Target, a beta-lactamase-related domain-containing protein from Bacillales (possibly a single domain of it): MATCSTWMYKGISPSVFRALQQVGRRQGFAIPNTASGKFTISVVSMNVGFQYAWDTNAQTLLLQCDNKPMLLGCGTIKSFADKIIAESGGKPG

Starting binder, an antibody Fv: VH: QVQLVQSGAEVKKPGASVKVSCKASGYLPLIDVYNWMRQAPGQGLEWMGWILRFFRLPKYADKFQGRVTFTLDTSISTAYMELSRLRSDDTAVYYCARFPDEAIPDDYWGQGTLVTVSS VL: DVVMTQSPLSLPVTLGQPASISCRSSQSLLNSNGNTYLHWYLQKPGQSPQLLIYKASNRYSGVPDRFSGSGSGTDFTLKISRVEAEDVGVYYCMQNVQDPFTFGQGTKLEIK

A model of the two together, with the target as the first chain:
Amino acid sequence: MATCSTWMYKGISPSVFRALQQVGRRQGFAIPNTASGKFTISVVSMNVGFQYAWDTNAQTLLLQCDNKPMLLGCGTIKSFADKIIAESGGKPG
Amino acid sequence: QVQLVQSGAEVKKPGASVKVSCKASGYLPLIDVYNWMRQAPGQGLEWMGWILRFFRLPKYADKFQGRVTFTLDTSISTAYMELSRLRSDDTAVYYCARFPDEAIPDDYWGQGTLVTVSS
Amino acid sequence: DVVMTQSPLSLPVTLGQPASISCRSSQSLLNSNGNTYLHWYLQKPGQSPQLLIYKASNRYSGVPDRFSGSGSGTDFTLKISRVEAEDVGVYYCMQNVQDPFTFGQGTKLEIK
């Protein structure tokens, strides 16, 4: 199992976090309604696992891919994460 | 309400190549997959592989590795399957499809493309 | 490869009577996410396959409630409570839990 670096996102207000959960549902995955947790994106028999920690006071979200297929690079996964965060109203840190 | 529309029937000689297109219309999520299957006359369905659209990552069934290539033109929402060094036993209806996946049970099939390989 | 074995391969049925099709896989179809990736399709003459049941037991949108799926692990069943003329065609089970994705041989349902 491969992992990636931890990524930080800014501007993650409660409304942005809720939007992030909604965007995730449209993409077929569910982000828990908690300040920290794990979630998995499953597609074509592959699982891409994430863990996150949301600091509601600083409005920052730490995100780490902690499980991925060998053929799927961390840069590509980060591009996907960046797009989802941007669609939800967040910013890269 | 995604629709997949495939290119028309083709007749090829042994040794040639064929390239089948699959154009998607309607709303596509970022996580999207084009599966390719074929069905020889009077036979069952055979999976050839898939390509992940956003990640541009193909996977080929071992049987077709080295003869099949999946590509994308995202500007026109189109996936392509090219099969080379055609043989008579490649005669089949070729399909692109999306299978059921996580939270959303989406299933869409193209109408099929008959490829006939005859000498 | 996961081998999908359907039984029977030919299924003549009297209109209005129930029908049952078995599908057995050579390996478990349970994904690590807890879902069972076994699906049932109907291919009517001259048409593309159409989904009936997804993830073993969930009826796809627009599919009549006379169709139901059951099973887990490696042993699955599609049932039609009362066969209608429009149900004629070839039924396939399919797994997409691991590559290569594989289909059963098909069960041809006919009205006798």
């Amino acid at each position: 199992m491969a992992t990636c670096s931890t990524w930080m996102y800014k501007g993650i207000s409660p409304s942005v976090f809720r939007a992030l959960q909604q965007v995730g549902r449209r993409q077929g995955f569910a982000i828990p309604n908690t300040a920290s947790g794990k979630f998995t994106i499953s597609v074509v028999s592959m699982n891409v696992g994430f863990q996150y920690a949301w600091d509601t006071n600083a409005q920052t979200l730490l995100l780490q891919c902690d499980n991925k297929p060998m053929l799927l690079g961390c840069g590509t996964i980060k591009s996907f994460a960046d797009k989802i965060i941007a669609e939800s109203g967040g910013k890269p840190g | 309400q995604v629709q997949l529309v495939q290119s028309g029937a083709e007749v090829k000689k042994p040794g040639a190549s064929v390239k089948v297109s699959c154009k998607a219309s309607g709303y596509l999520p970022l996580i999207d997959v084009y599966n390719w299957m074929r069905q020889a006359p009077g036979q069952g369905l055979e999976w050839m592989g898939w390509i992940l659209r956003f990640f541009r990552l193909p996977k080929y069934a071992d049987k077709f590795q080295g003869r099949v290539t999946f590509t994308l033109d995202t500007s026109i929402s189109t996936a392509y399957m090219e099969l080379s060094r055609l043989r008579s036993d490649d005669t089949a209806v070729y399909y692109c499809a999306r299978f059921p996946d996580e939270a959303i049970p989406d299933d869409y099939w193209g109408q099929g493309t008959l490829v006939t390989v005859s000498s | 490869d996961v081998v999908m074995t359907q039984s029977p391969l030919s299924l003549p049925v009297t209109l209005g009577q129930p029908a049952s099709i078995s599908c057995r896989s050579s390996q478990s179809l349970l994904n690590s996410n807890g879902n069972t990736y076994l699906h049932w399709y109907l291919q009517k003459p001259g048409q593309s396959p159409q989904l009936l049941i997804y993830k073993a037991s969930n009826r796809y949108s627009g599919v009549p409630d006379r169709f139901s799926g059951s099973g887990s692990g490696t042993d699955f069943t599609l049932k039609i409570s009362r066969v209608e003329a429009e149900d004629v065609g070839v039924y396939y089970c399919m797994q997409n839990v691991q590559d290569p994705f594989t289909f059963g041989q098909g069960t041809k349902l006919e009205i006798k």

The site on the target combines helical residues, including Gln27, Thr76, Ser79, Phe80 and Lys83, with a strand-and-loop stretch from Ile41 to Asn47 and the loop residues Gly28, Leu71 and Leu72. Binder residues are marked heavy or light and numbered sequentially along each chain. None of these binders has been made or tested, so every structure and binding effect is a prediction.

Problem: Is predicted binding to the target lower or higher after heavy I104L?

Solution: Far lower. Heavy Ile104, in CDR-H3, only grazes target Arg26. With leucine there, the binder cannot be placed reliably on the target, so the contacts offer no explanation. The starting design remains the running best.

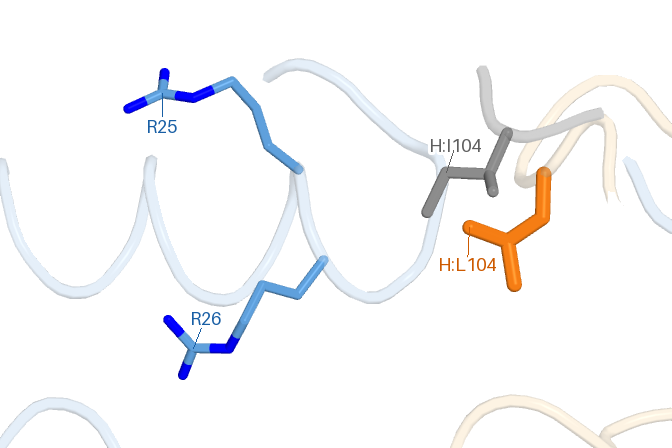
Heavy I104L is overlaid on the earlier pose near target Arg25 and Arg26, with the old side chain gray, the new one orange and target residues blue. Each close-up shows one of several predicted models, with close polar atoms joined by dashes; the text counts only contacts that most of the models share.

Problem: Is the heavy I31L + L52I design expected to bind more tightly than the running best?

Solution: Yes, more tightly. In CDR-H1, heavy Ile31 makes a backbone hydrogen bond to target Gln27 and lies against Gln27, Phe29, Val43 and Phe80; leucine keeps only Phe80. In CDR-H2, heavy Leu52 meets target Val43, Val44 and Met46; isoleucine keeps only Val43. Meanwhile, heavy Tyr27 gains a hydrogen bond to target Gln27. The altered branching may let the loops settle more comfortably, though neither change can be credited alone. Both carry forward.

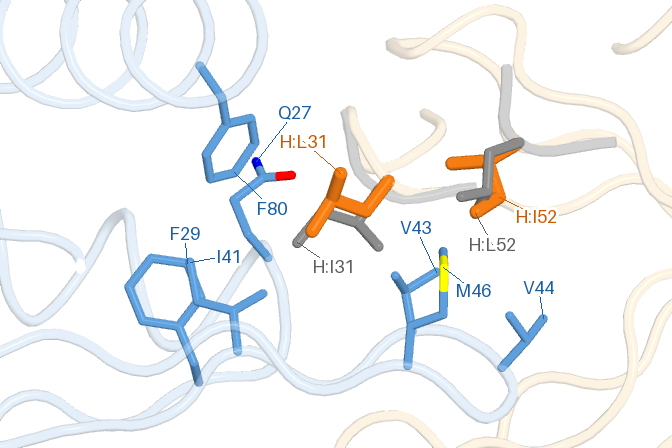
Heavy I31L + L52I is shown with target Gln27, Phe29, Val43, Val44, Met46 and Phe80.

Problem: Can you tell whether the heavy F55V design is predicted to bind less or more avidly than the running best?

Solution: Less avidly. Heavy Phe55, in CDR-H2, spans target Leu72, Thr76 and Phe80. Valine retains the first two but falls short of Phe80, suggesting that this largely nonpolar patch rewards the reach of an aromatic ring. Phenylalanine stays.

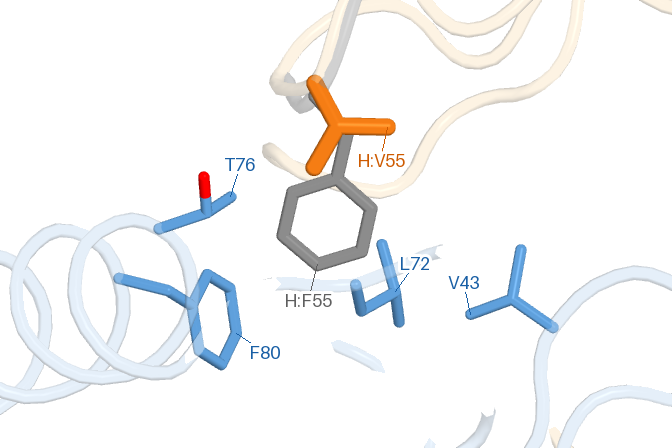
Heavy F55V is shown with target Leu72, Thr76 and Phe80.

Problem: Is modelled binding better after heavy L30V + F54M, or not?

Solution: It is far worse. Heavy Leu30, in CDR-H1, rests against target Gln27, Phe80 and Lys83, with a backbone hydrogen bond to Gln27. Valine preserves all of this and adds target Ile84. In CDR-H2, methionine meets target Ser79, Phe80 and Lys83, just as heavy Phe54 does. The contacts therefore do not explain the drop, which cannot be assigned to either change. Neither is kept.

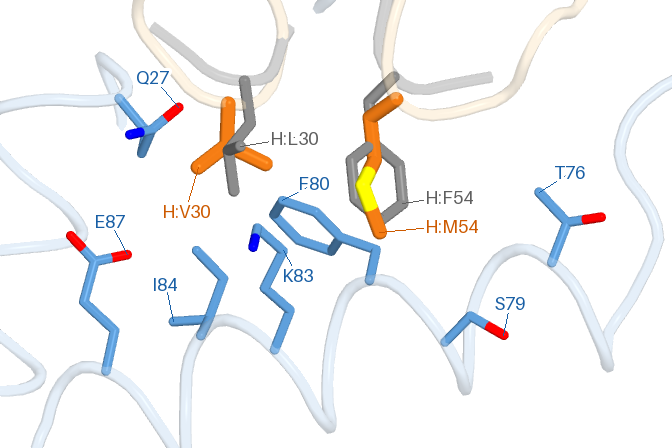
Heavy L30V + F54M is shown with target Gln27, Ser79, Phe80, Lys83 and Ile84.

Problem: Is computed binding diminished in the heavy E102Q design?

Solution: No, it is about the same. Heavy Glu102, in CDR-H3, leans on target Ser42, which glutamine only brushes. Neither the negative charge nor the closer contact appears to matter much. The running best keeps glutamate.

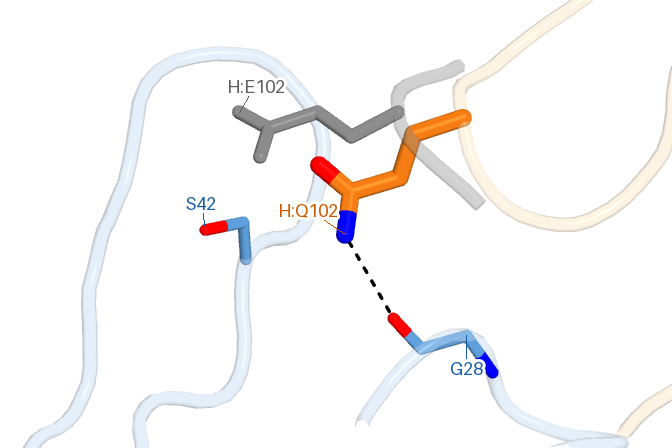
Heavy E102Q is shown with target Gly28 and Ser42.

Problem: Is predicted binding lower or higher after heavy F54Q?

Solution: Lower. The ring of heavy Phe54 covers target Ser79, Phe80 and Lys83, whereas glutamine reaches only Phe80. Heavy Tyr27 also loses its hydrogen bond to target Gln27, and heavy Leu30 trades target Lys83 for Val23 and Ile84. A flexible polar side chain probably covers this helix face less well than a flat hydrophobic one. The change is dropped.

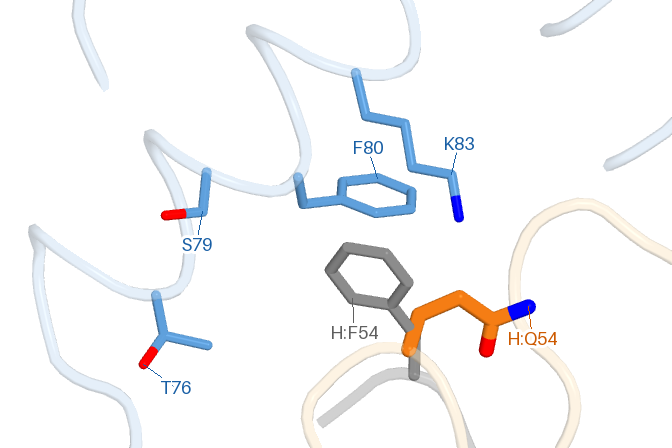
Heavy F54Q is shown with target Ser79, Phe80 and Lys83.

Problem: Is the heavy V33A design expected to bind the target more tightly than the running best?

Solution: Yes, it is. Heavy Val33, in CDR-H1, presses against target Val44, while the smaller alanine hardly reaches it. Less contact does not by itself explain a gain, but trimming the side chain may relieve crowding around target Val44. This design becomes the running best.

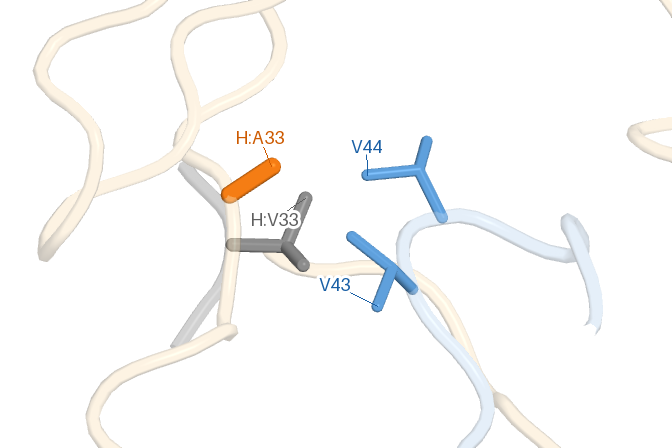
Heavy V33A is shown with target Val43 and Val44.

Problem: Would you say the light N31D design is modelled to bind less or more avidly than the running best?

Solution: Less avidly. Light Asn31, in CDR-L1, hydrogen-bonds to target Asn47 and to the backbone of target Ser45. Aspartate makes neither bond and only skims Asn47. It has nearly the same shape as asparagine, so the cost may come from a negative charge left without a partner beside the target. Asparagine stays.

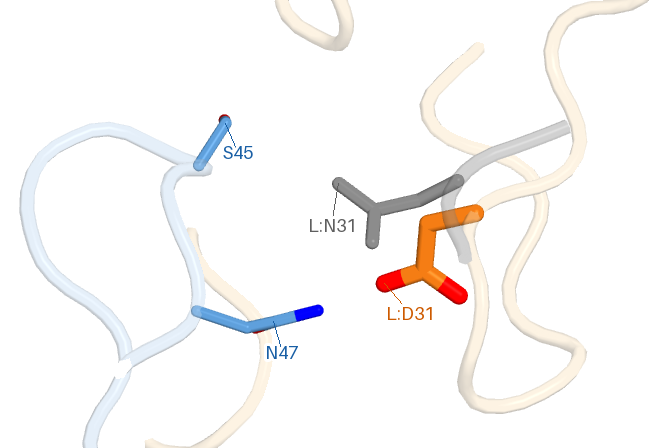
Light N31D is shown with target Ser45 and Asn47.

Problem: Is predicted binding better after light N33L, or not?

Solution: Not better; it is essentially unchanged. Light Asn33, also in CDR-L1, hydrogen-bonds to target Asn47, whereas leucine simply rests against it. Light Asn31 loses its hydrogen bonds too, and heavy Glu102 leaves target Ser42, while light Phe101 gains contact with target Ser45. Either the new packing compensates or these bonds contribute little. The change is not carried forward.

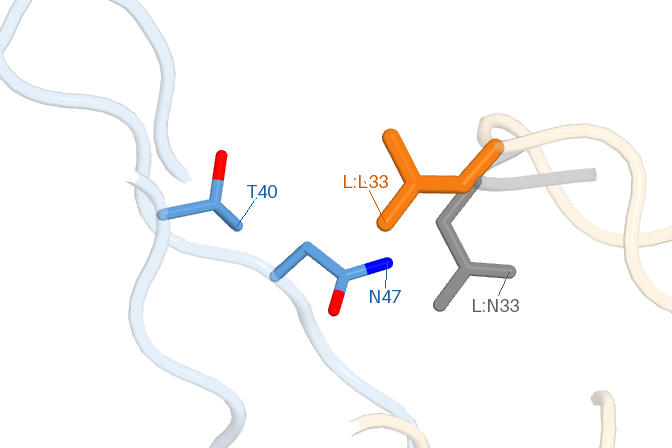
Light N33L is shown with target Thr40 and Asn47.

Problem: Is modelled binding diminished in the light N33D design?

Solution: Yes, diminished. Aspartate gives up the bond between light Asn33 and target Asn47 and finds no lasting contact. Light Asn31 again loses its hydrogen bonds, and light Tyr37 parts from target Ser45. Since leucine sheds the same bonds without penalty, the likelier cause is the negative charge or the lack of replacement packing. The running best stands.

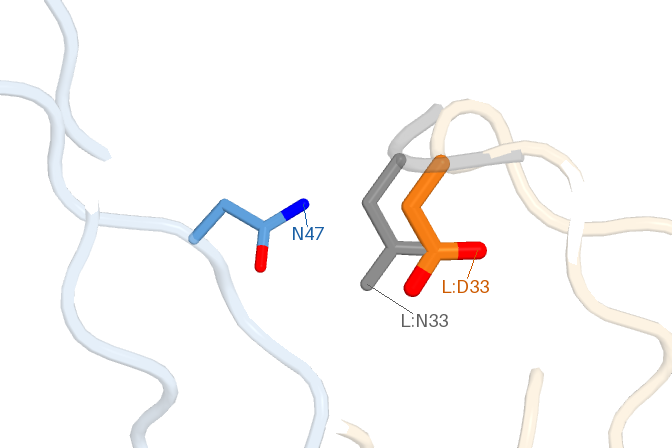
Light N33D is shown with target Asn47.

Problem: Is computed binding lower or higher after heavy E102L?

Solution: Neither; it is essentially the same. Where heavy Glu102 sits against target Ser42, leucine makes only glancing contact with Ser42 and Gln27, and light Phe101 slips off target Val44. With acidic, amide and hydrophobic side chains faring alike, heavy position 102 seems permissive. Glutamate is retained.

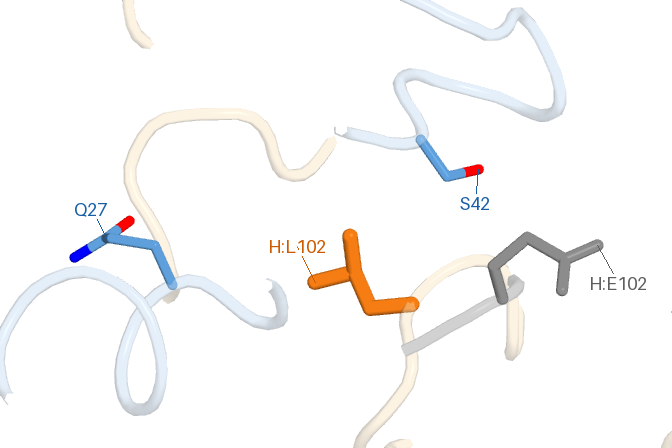
Heavy E102L is shown with target Gln27 and Ser42.

Problem: Is the heavy I104F design predicted to bind more tightly than the running best?

Solution: Yes, more tightly. In the running best, heavy Ile104 touches target Gly28. Phenylalanine extends the contact to target Gln27, although light Tyr37 loses touch with target Ser45. Glycine leaves the backbone exposed, and a flat ring may lie well over it. Leucine's poor showing here, albeit in an earlier background, suggests that hydrophobicity alone is not enough. The change carries forward.

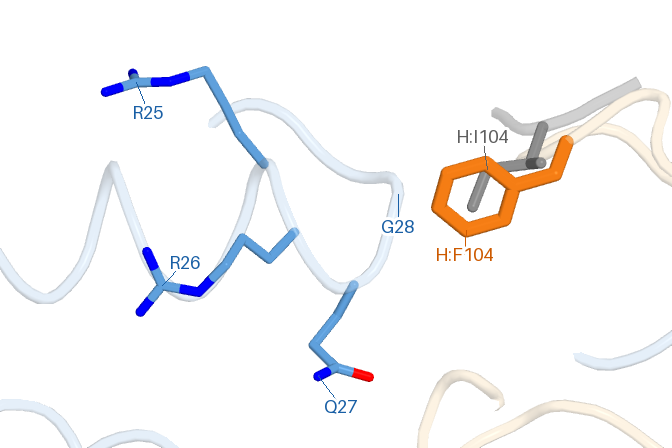
Heavy I104F is shown with target Arg25, Arg26, Gln27 and Gly28.

Problem: Can you tell whether the heavy D106E design is expected to bind less or more avidly than the running best?

Solution: About equally avidly. Neither heavy Asp106, in CDR-H3, nor the longer glutamate stays in contact with the target. The charge is also conserved, so the interface probably sees little difference. Aspartate stays.

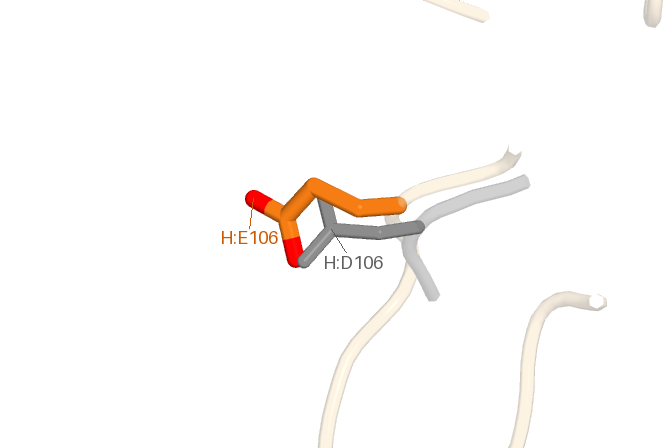
Heavy D106E is shown with no target residue close enough to be drawn.

Problem: Is computed binding better after heavy F54E, or not?

Solution: It is worse. Glutamate contacts target Lys83 and forms a salt bridge with it, but gives up heavy Phe54's contacts with target Ser79 and Phe80. Heavy Leu30 also loses target Lys83. As with glutamine, the missing ring seems to be the cost, and an ion pair apparently cannot repay it. The change is dropped.

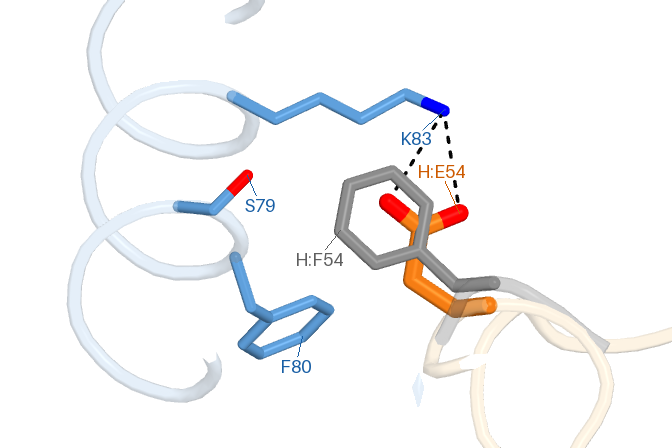
Heavy F54E is shown with target Ser79, Phe80 and Lys83.

Problem: Is predicted binding diminished in the heavy L30F + L57Y design?

Solution: Yes, greatly. Phenylalanine keeps the contacts of heavy Leu30 and adds target Ile84. Heavy Leu57, in CDR-H2, meets target Leu71, and tyrosine adds Met46 and Leu72. Heavy Pro29 and Leu31 gain contact with target Gln27, the latter with a backbone hydrogen bond. However, heavy Trp50 loses target Met46 and Leu71, and heavy Glu102 loses target Ser42. The bulkier residues may displace well-seated neighbors, though their separate effects are unknown. Neither is kept.

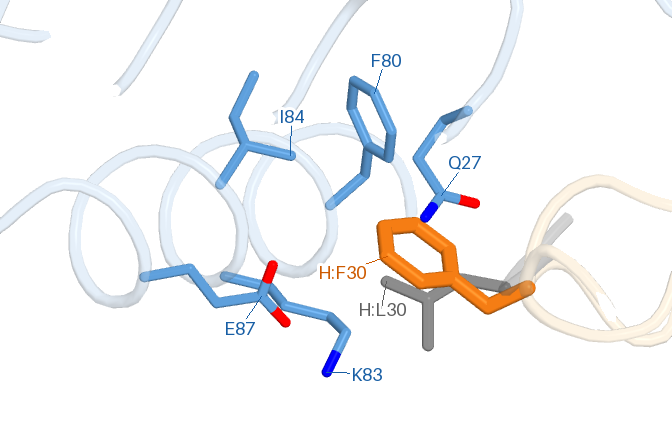
Heavy L30F is shown with target Gln27, Phe80, Lys83 and Ile84.

Problem: Is modelled binding lower or higher after heavy L30S?

Solution: Far lower. Serine keeps the backbone hydrogen bond to target Gln27 but loses all of heavy Leu30's packing against target Gln27, Phe80 and Lys83. Because this change comes alone, it points to the hydrophobic side chain as a major contributor. Leucine stays.

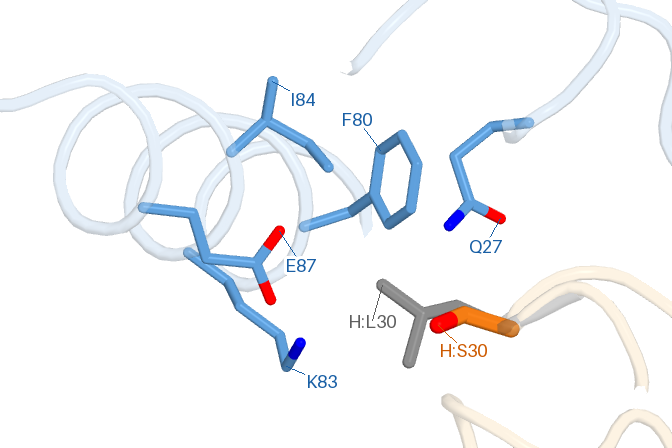
Heavy L30S is shown with target Gln27, Phe80, Lys83 and Ile84.

The best design of the series carries heavy I31L + V33A + L52I + I104F with an unchanged light chain. It is predicted to bind far better than the start, and its interface is modelled with confidence.

Best design: VH: QVQLVQSGAEVKKPGASVKVSCKASGYLPLLDAYNWMRQAPGQGLEWMGWIIRFFRLPKYADKFQGRVTFTLDTSISTAYMELSRLRSDDTAVYYCARFPDEAFPDDYWGQGTLVTVSS VL: DVVMTQSPLSLPVTLGQPASISCRSSQSLLNSNGNTYLHWYLQKPGQSPQLLIYKASNRYSGVPDRFSGSGSGTDFTLKISRVEAEDVGVYYCMQNVQDPFTFGQGTKLEIK

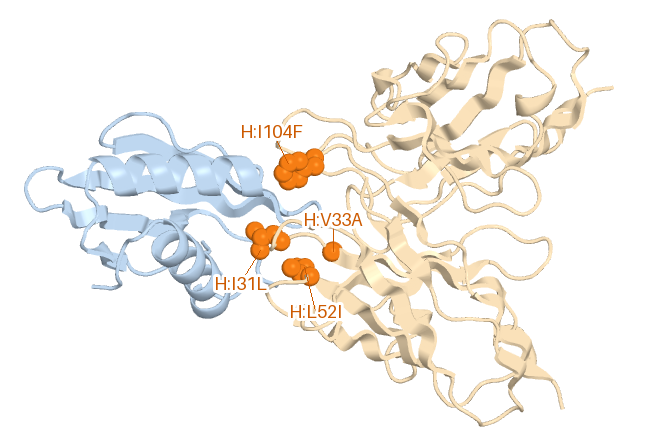
The whole final complex shows the target in pale blue and the binder in pale orange, with side chains that differ from the start as orange spheres.

Against this target, the predictions favor a mostly hydrophobic heavy-chain surface gathered around target Phe80: leucine at heavy 30 and phenylalanine at heavy 54 and 55. They also favor phenylalanine at heavy 104 over target Gln27 and Gly28, a small alanine at heavy 33 beside target Val44, and heavy Leu31 and Ile52 as a pair. Heavy Trp50 covers target Val44, Met46 and Leu71, while heavy Tyr27 and light Asn96 supply hydrogen bonds, though no design varies these residues. Heavy 102 and 106 tolerate the changes tried.

The predictions disfavor serine at heavy 30, glutamine or glutamate at heavy 54, valine at heavy 55, leucine at heavy 104 and aspartate at light 31 or 33, along with the heavy pairs L30V + F54M and L30F + L57Y. Overall, they favor nonpolar side chains sized and shaped for their own patch of the target over simply adding contacts.